# Side-chain replacements in a minibinder against a Caldisericum DUF2922 protein

The target was a DUF2922 domain-containing protein from Caldisericum.

Target sequence: MANITTKVLRLVFKTENGKTYAMEFANPKDTITSQKVETLGNLIVAKNIVTTKNGDLVQFVDGGIVERTFTDLVP

Starting minibinder: MSEKKYKEFKKKFMKAIKKFRNLDIDVIVEMIEENSDVLKEAKKALDDDKKLDKLTKEFKKKIQKIFKKHGEDDFDVYKILKQ

This is the structural model for those sequences.
């Protein structure tokens, strides 16, 4: 059995009441740059696309790739 | 009631753009920017259910077109969102 590796793009935002909200996008391309991530994060805030239980998103805080590797130990 | 419908509009929009299978940020940005007027009008119409329904159909059409433009020909936004 081979390792299974998955990647997601995780964006982190601050909400109106000061809480943290995170969202994930699946299967990011290898061509992603920090500038593209910041552009997307700021655009999601500026266009007011997301409402959470803690209010709207007011600030883009951080973005990164989350990679998980599953190593099958029971073939 | 109208605030609830606007929140549902935003949820559907976000759900649709997140279905792009090979995440290309430029395409996600394109989908948001091409629907900037729709999003702006939806905020103004937050208590107008019929206008929100019309705007929902409009963003579905635009998103479907962008998916096809970028090679996702088998994507059906209406199936994903159950109309």

All structures and outcomes here are predictions about the interface, and none was checked by experiment.

## The binder's first helix

The first variant was Lys10Ile. Binder Lys10 had hydrogen-bonded to target Thr51 and the Asn48 backbone, rested against Ile49 and formed a salt bridge with Asp56. Predicted affinity was far lower than for the starting design. Ile10 only grazed target Ile49, probably because a short hydrocarbon has neither the reach nor the amino group to engage this loop's polar groups.

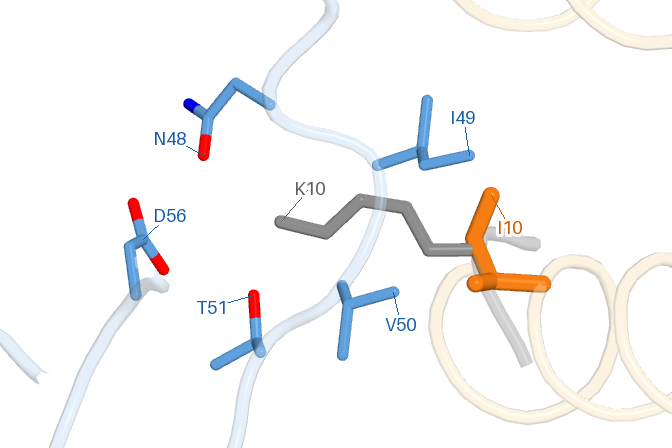
Lys10Ile, with the old side chain in gray, the new one in orange, and target Asn48, Ile49, Val50, Thr51 and Asp56 in blue. Here and below, any dashes link polar atoms that lie close in one sampled model; the text goes by what most predictions agree on, which may be fewer bonds.

Lys18Glu reversed the charge of a residue that lay against target Phe25 and hydrogen-bonded to the Glu24 backbone. This variant underperformed badly in silico. Glu18 had no lasting contact with the target. Its carboxylate cannot donate that hydrogen bond and may also have been repelled by target Glu24.

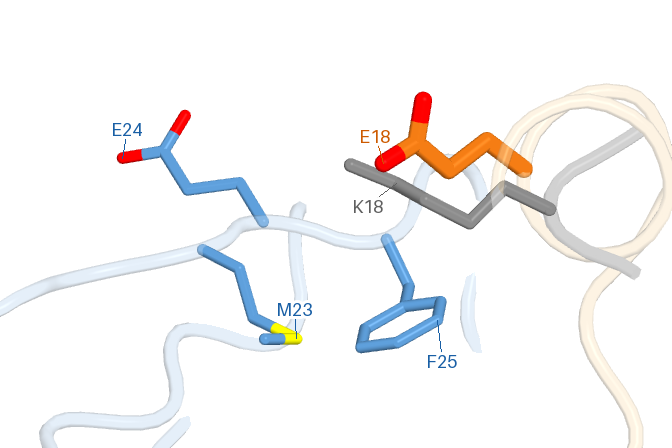
Lys18Glu beside target Met23, Glu24 and Phe25.

Met14Tyr changed a side chain nestled among target Met23, Phe25, Ile49 and Val50. By the score, it was inferior to the starting design. Tyr14 kept target Met23 and Val50 but lost Phe25 and Ile49, suggesting that a rigid ring fitted this hydrophobic patch less well.

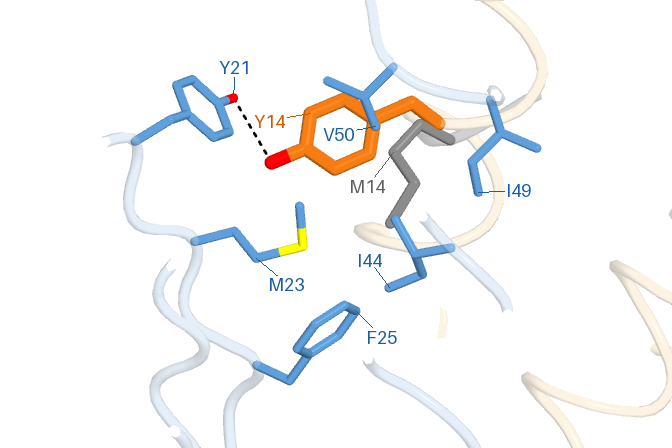
Met14Tyr with target Met23, Phe25, Ile49 and Val50.

## The second helix and the loop before it

Tyr6Gly/Leu39Ile altered both helices: Tyr6 had brushed target Asn48, and Leu39 had leaned on target Ile49. The pair was much less likely to bind, by the model. Ile39 still met target Ile49, Gly6 made no stable contact, and binder Lys10 lost its salt bridge to target Asp56. Glycine may have loosened the first helix, although neither replacement was tested alone.

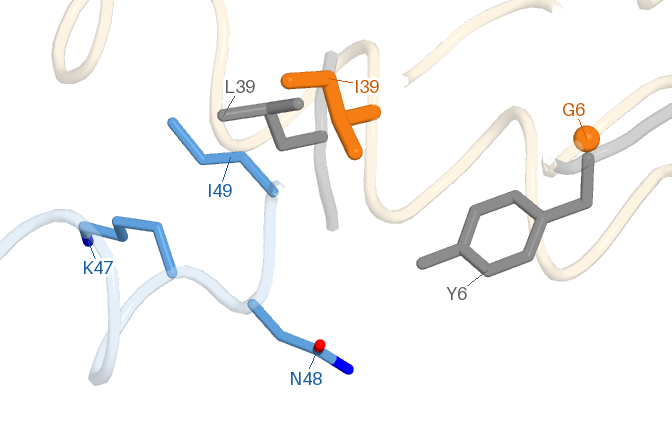
Tyr6Gly/Leu39Ile with target Lys47, Asn48 and Ile49.

Val29Ser put a hydroxyl where valine had sat against Leu40 and Leu43 of the target's helix. Predicted affinity fell sharply, and the starting design remained the current lead. Ser29 hardly reached either leucine, and was probably too small and polar to cover them.

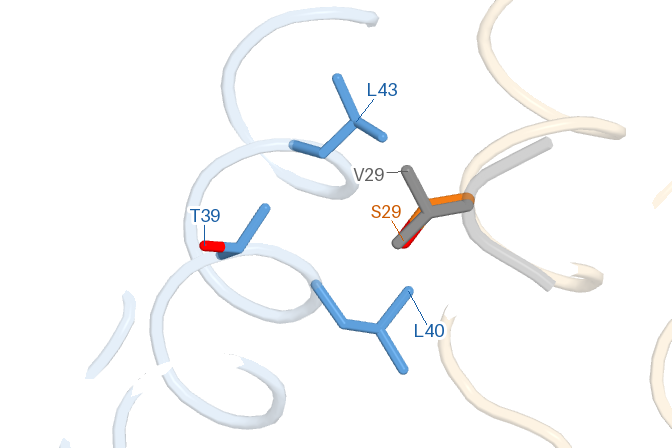
Val29Ser facing target Thr39, Leu40 and Leu43.

Leu23Thr fell in the binder's loop, where leucine had contacted target Leu9, Phe25 and Pro28 while its backbone paired with those of Asn27 and Lys29. The variant outperformed the starting design in silico and became the current lead.

Thr23 gave up target Leu9 and Pro28 but kept Phe25 and the existing backbone pairing. It also hydrogen-bonded to the backbone of target Ala26 through both its own backbone and its hydroxyl, while binder Ile28 settled against target Phe25. Satisfying polar backbone groups at the end of this target strand seems to have been worth more than the lost hydrophobic contact.

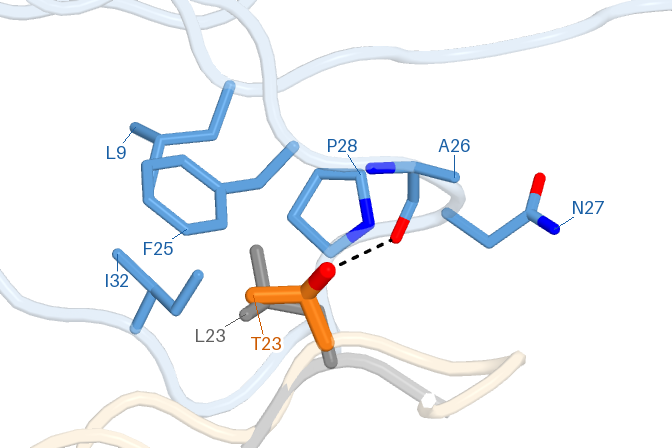
Leu23Thr among target Leu9, Phe25, Ala26, Asn27 and Pro28.

## The target's Ile49 loop and neighboring surfaces

With Thr23 carried forward, the next variant was Lys10Ser/Asp26Ser. In the current lead, Lys10 engaged target Asn48, Ile49 and Thr51, and Asp26 formed a salt bridge with target Lys36. The model rated the variant less likely to bind. Ser10 merely skimmed target Ile49, as Ser26 did target Lys36. New hydrogen bonds from binder Tyr6 and Lys43 to the target loop's backbone apparently did not compensate, though the cost cannot be assigned to either serine.

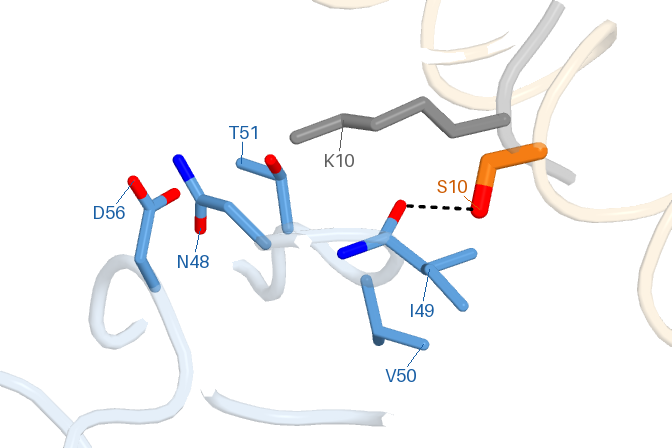
Lys10Ser beside target Asn48, Ile49, Thr51 and Asp56.

Lys10Glu/Phe13Leu replaced the same lysine along with a phenylalanine that rested on target Ile49. It was far inferior by the score. Glu10 touched target Ile49 and Val50 and still bonded to Thr51, but lost the Asn48 backbone bond, while Leu13 scarcely met Ile49. An acid near target Asp56 was plausibly unfavorable, and the thinner cover over Ile49 may have added to the cost.

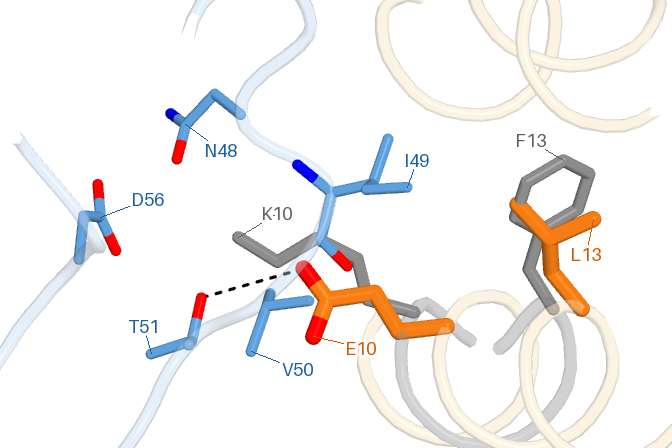
Lys10Glu/Phe13Leu with target Asn48, Ile49, Val50, Thr51 and Asp56.

Met14Trp/Ile25Tyr introduced aromatic rings on both helices. Met14 had occupied the patch around target Phe25 and Val50, and binder Ile25 had sat among target Leu9, Ile32, Lys36, Val37 and Leu40. Predicted affinity was much lower.

Trp14 kept methionine's partners and added target Ile44, while Tyr25 exchanged target Lys36 and Val37 for Pro28. Binder Arg21 and Thr23 lost backbone hydrogen bonds to the target's Ala26–Asn27 stretch, so the added bulk may have pushed the binder's loop out of place.

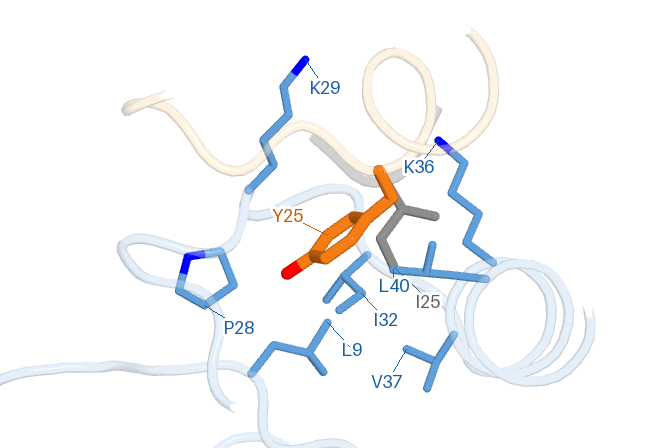
Ile25Tyr among target Leu9, Pro28, Ile32, Lys36, Val37 and Leu40.

Lys18Met removed the charge from the residue touching target Phe25 and the Glu24 backbone. Predicted affinity was essentially unchanged, and the replacement was not kept. Met18 lost the hydrogen bond but stayed on Phe25, which suggests the bond was dispensable as long as that ring remained covered.

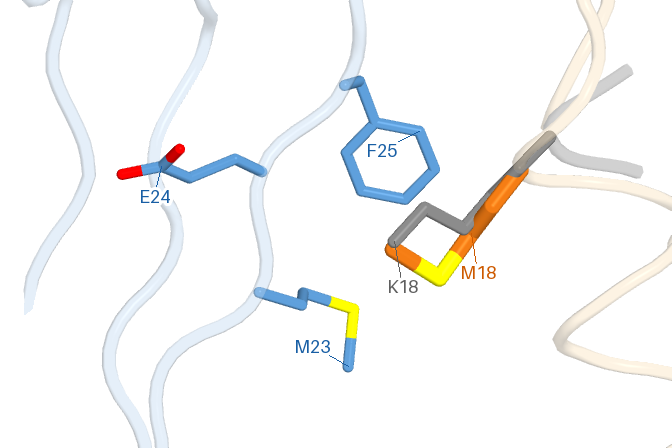
Lys18Met beside target Met23, Glu24 and Phe25.

Phe13Tyr/Leu39Phe enlarged Phe13, which lay on target Ile49, and Leu39, which in the current lead only brushed target Lys47 and Ile49. The variant underperformed by a wide margin in silico. Phe39 now pressed against Ile49, whereas Tyr13 had nearly left it. Crowding or a poorly placed hydroxyl is possible, but these contacts do not explain so large a drop.

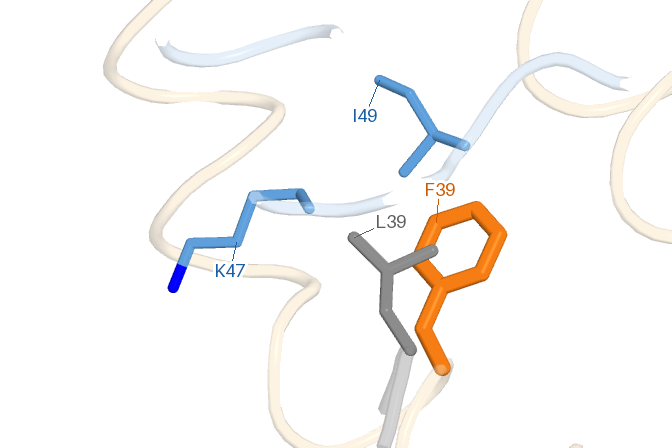
Leu39Phe next to target Lys47 and Ile49.

## Along the target's helix

Val29Ala trimmed the side chain covering target Leu40 and Leu43. It was inferior to the current lead by the score. Like serine, alanine made only glancing contact with the leucines. Since alanine is nonpolar, lost bulk probably mattered here in its own right.

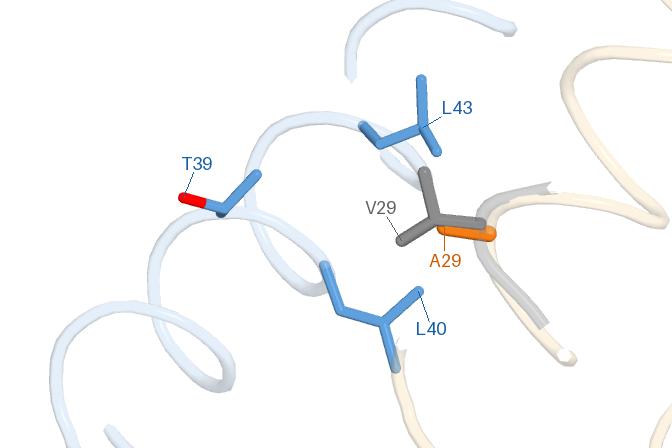
Val29Ala facing target Thr39, Leu40 and Leu43.

Ser36Ala removed a hydroxyl that hydrogen-bonded to target Lys47. By the model, the variant was about as likely to bind as the current lead, which stayed in place. Ala36 barely reached Lys47, so the bond probably contributed little, as is common with flexible surface lysines.

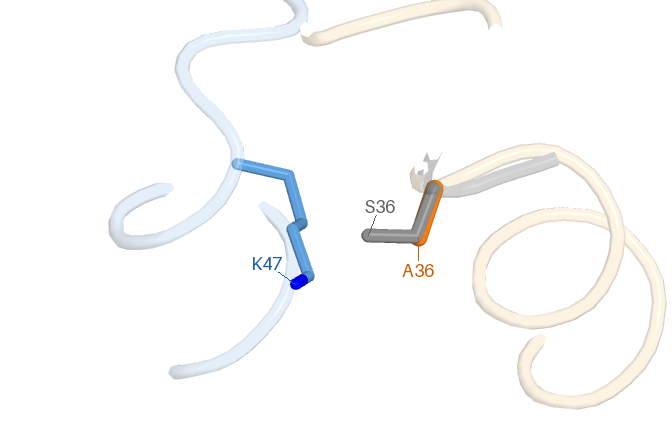
Ser36Ala beside target Lys47.

## The patch between target Phe25 and Ile49

Phe13Leu/Met14Val shrank neighboring residues: Phe13 had contacted target Ile49, and Met14 had contacted target Met23, Phe25, Ile49 and Val50. Predicted affinity was lower. Both new side chains touched only Ile49, and the reduced coverage of the patch may account for the decline.

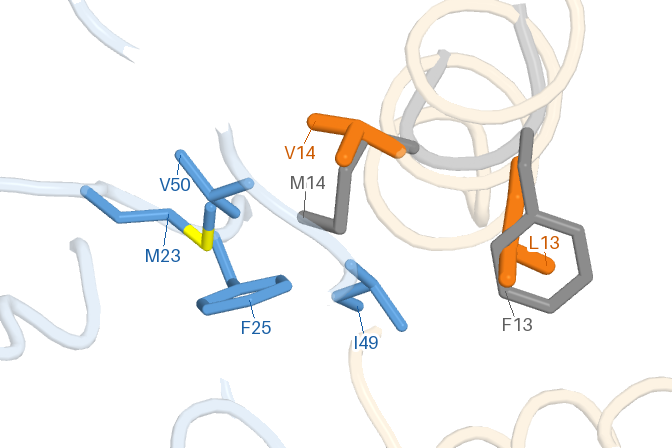
Phe13Leu/Met14Val with target Met23, Phe25, Ile49 and Val50.

Met14Val/Lys18Gln changed the same methionine together with the lysine that met target Phe25 and the Glu24 backbone. This variant was superior by the score, and both replacements joined Thr23 in the current lead.

Val14 sat against target Ile49 and Val50, while Gln18 kept lysine's contacts and added target Met23. The pair appeared to share the surface that methionine had covered. Neither replacement was tried alone, so the gain belongs to the combination.

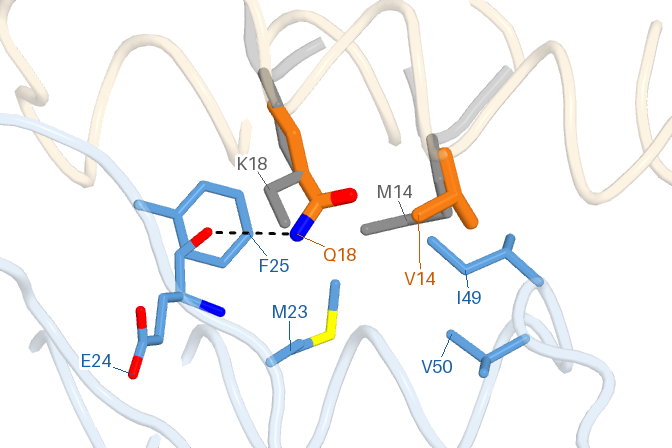
Met14Val/Lys18Gln with target Met23, Glu24, Phe25, Ile49 and Val50.

Ile17Ala/Lys43Arg was made on that background, in which Ile17 rested on target Phe25 and Lys43 just grazed target Asn48. The model found it far less likely to bind. Ala17 hardly reached Phe25, Arg43 found no steady partner, and binder Val14 lost target Ile49. Removing hydrophobic bulk at position 17 seems the likelier cause, although an effect of arginine cannot be excluded.

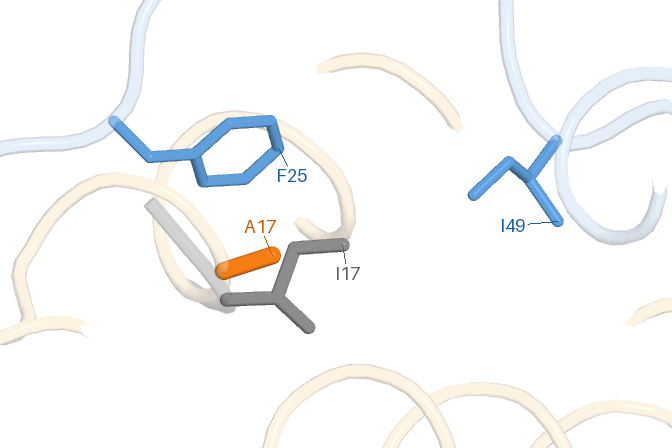
Ile17Ala near target Phe25 and Ile49.

Phe13Leu, this time alone, replaced the ring lying on target Ile49. It underperformed the current lead in silico. Leu13 retained that contact, but binder Leu39 lost its own contact with Ile49. Binder Lys10 and Ser36 also lost their polar bonds to target Asp56 and Lys47, respectively. The phenyl ring may therefore have helped to position its neighbors.

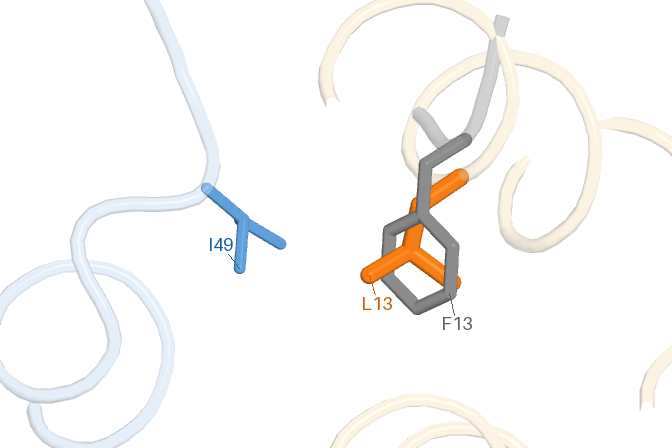
Phe13Leu against target Ile49.

## The interface as a whole

The best design overall was Met14Val/Lys18Gln/Leu23Thr, which had higher predicted affinity than the start and a confidently modelled interface.

Final sequence: MSEKKYKEFKKKFVKAIQKFRNTDIDVIVEMIEENSDVLKEAKKALDDDKKLDKLTKEFKKKIQKIFKKHGEDDFDVYKILKQ

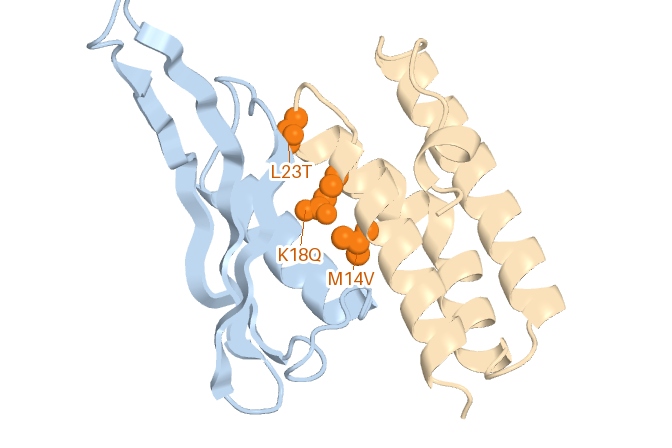
The final complex, with the target in pale blue, the binder in pale orange and the Met14Val, Lys18Gln and Leu23Thr side chains as orange spheres.

The predictions favor a binder that covers the target's hydrophobic surface and hydrogen-bonds to the backbone beside it. On the first helix, that means Lys10 reaching target Asn48, Thr51 and Asp56, Phe13 over target Ile49, and probably a substantial aliphatic residue such as Ile17 over target Phe25. Val14 and Gln18 are favored as a pair, and position 18 suits a long, non-acidic side chain.

In the binder's loop, the model prefers Thr23 to leucine, with the backbone paired to target Ala26, Asn27 and Lys29. On the second helix, the favored design has aliphatic Ile25, Ile28, Val29 and Ile32 along the target's helix, with valine preferred to smaller residues at position 29. Binder Asp24 and Asp26 pair with target Lys29 and Lys36, though their individual value was not tested, and the Ser36 hydroxyl appears optional.

The predictions argue against acids at binder positions 10 and 18, short side chains at 10 and 29, and aromatic rings at 14. Gly6, Tyr13, Ala17, Tyr25 and Phe39 also call for caution, although each was seen only alongside another replacement.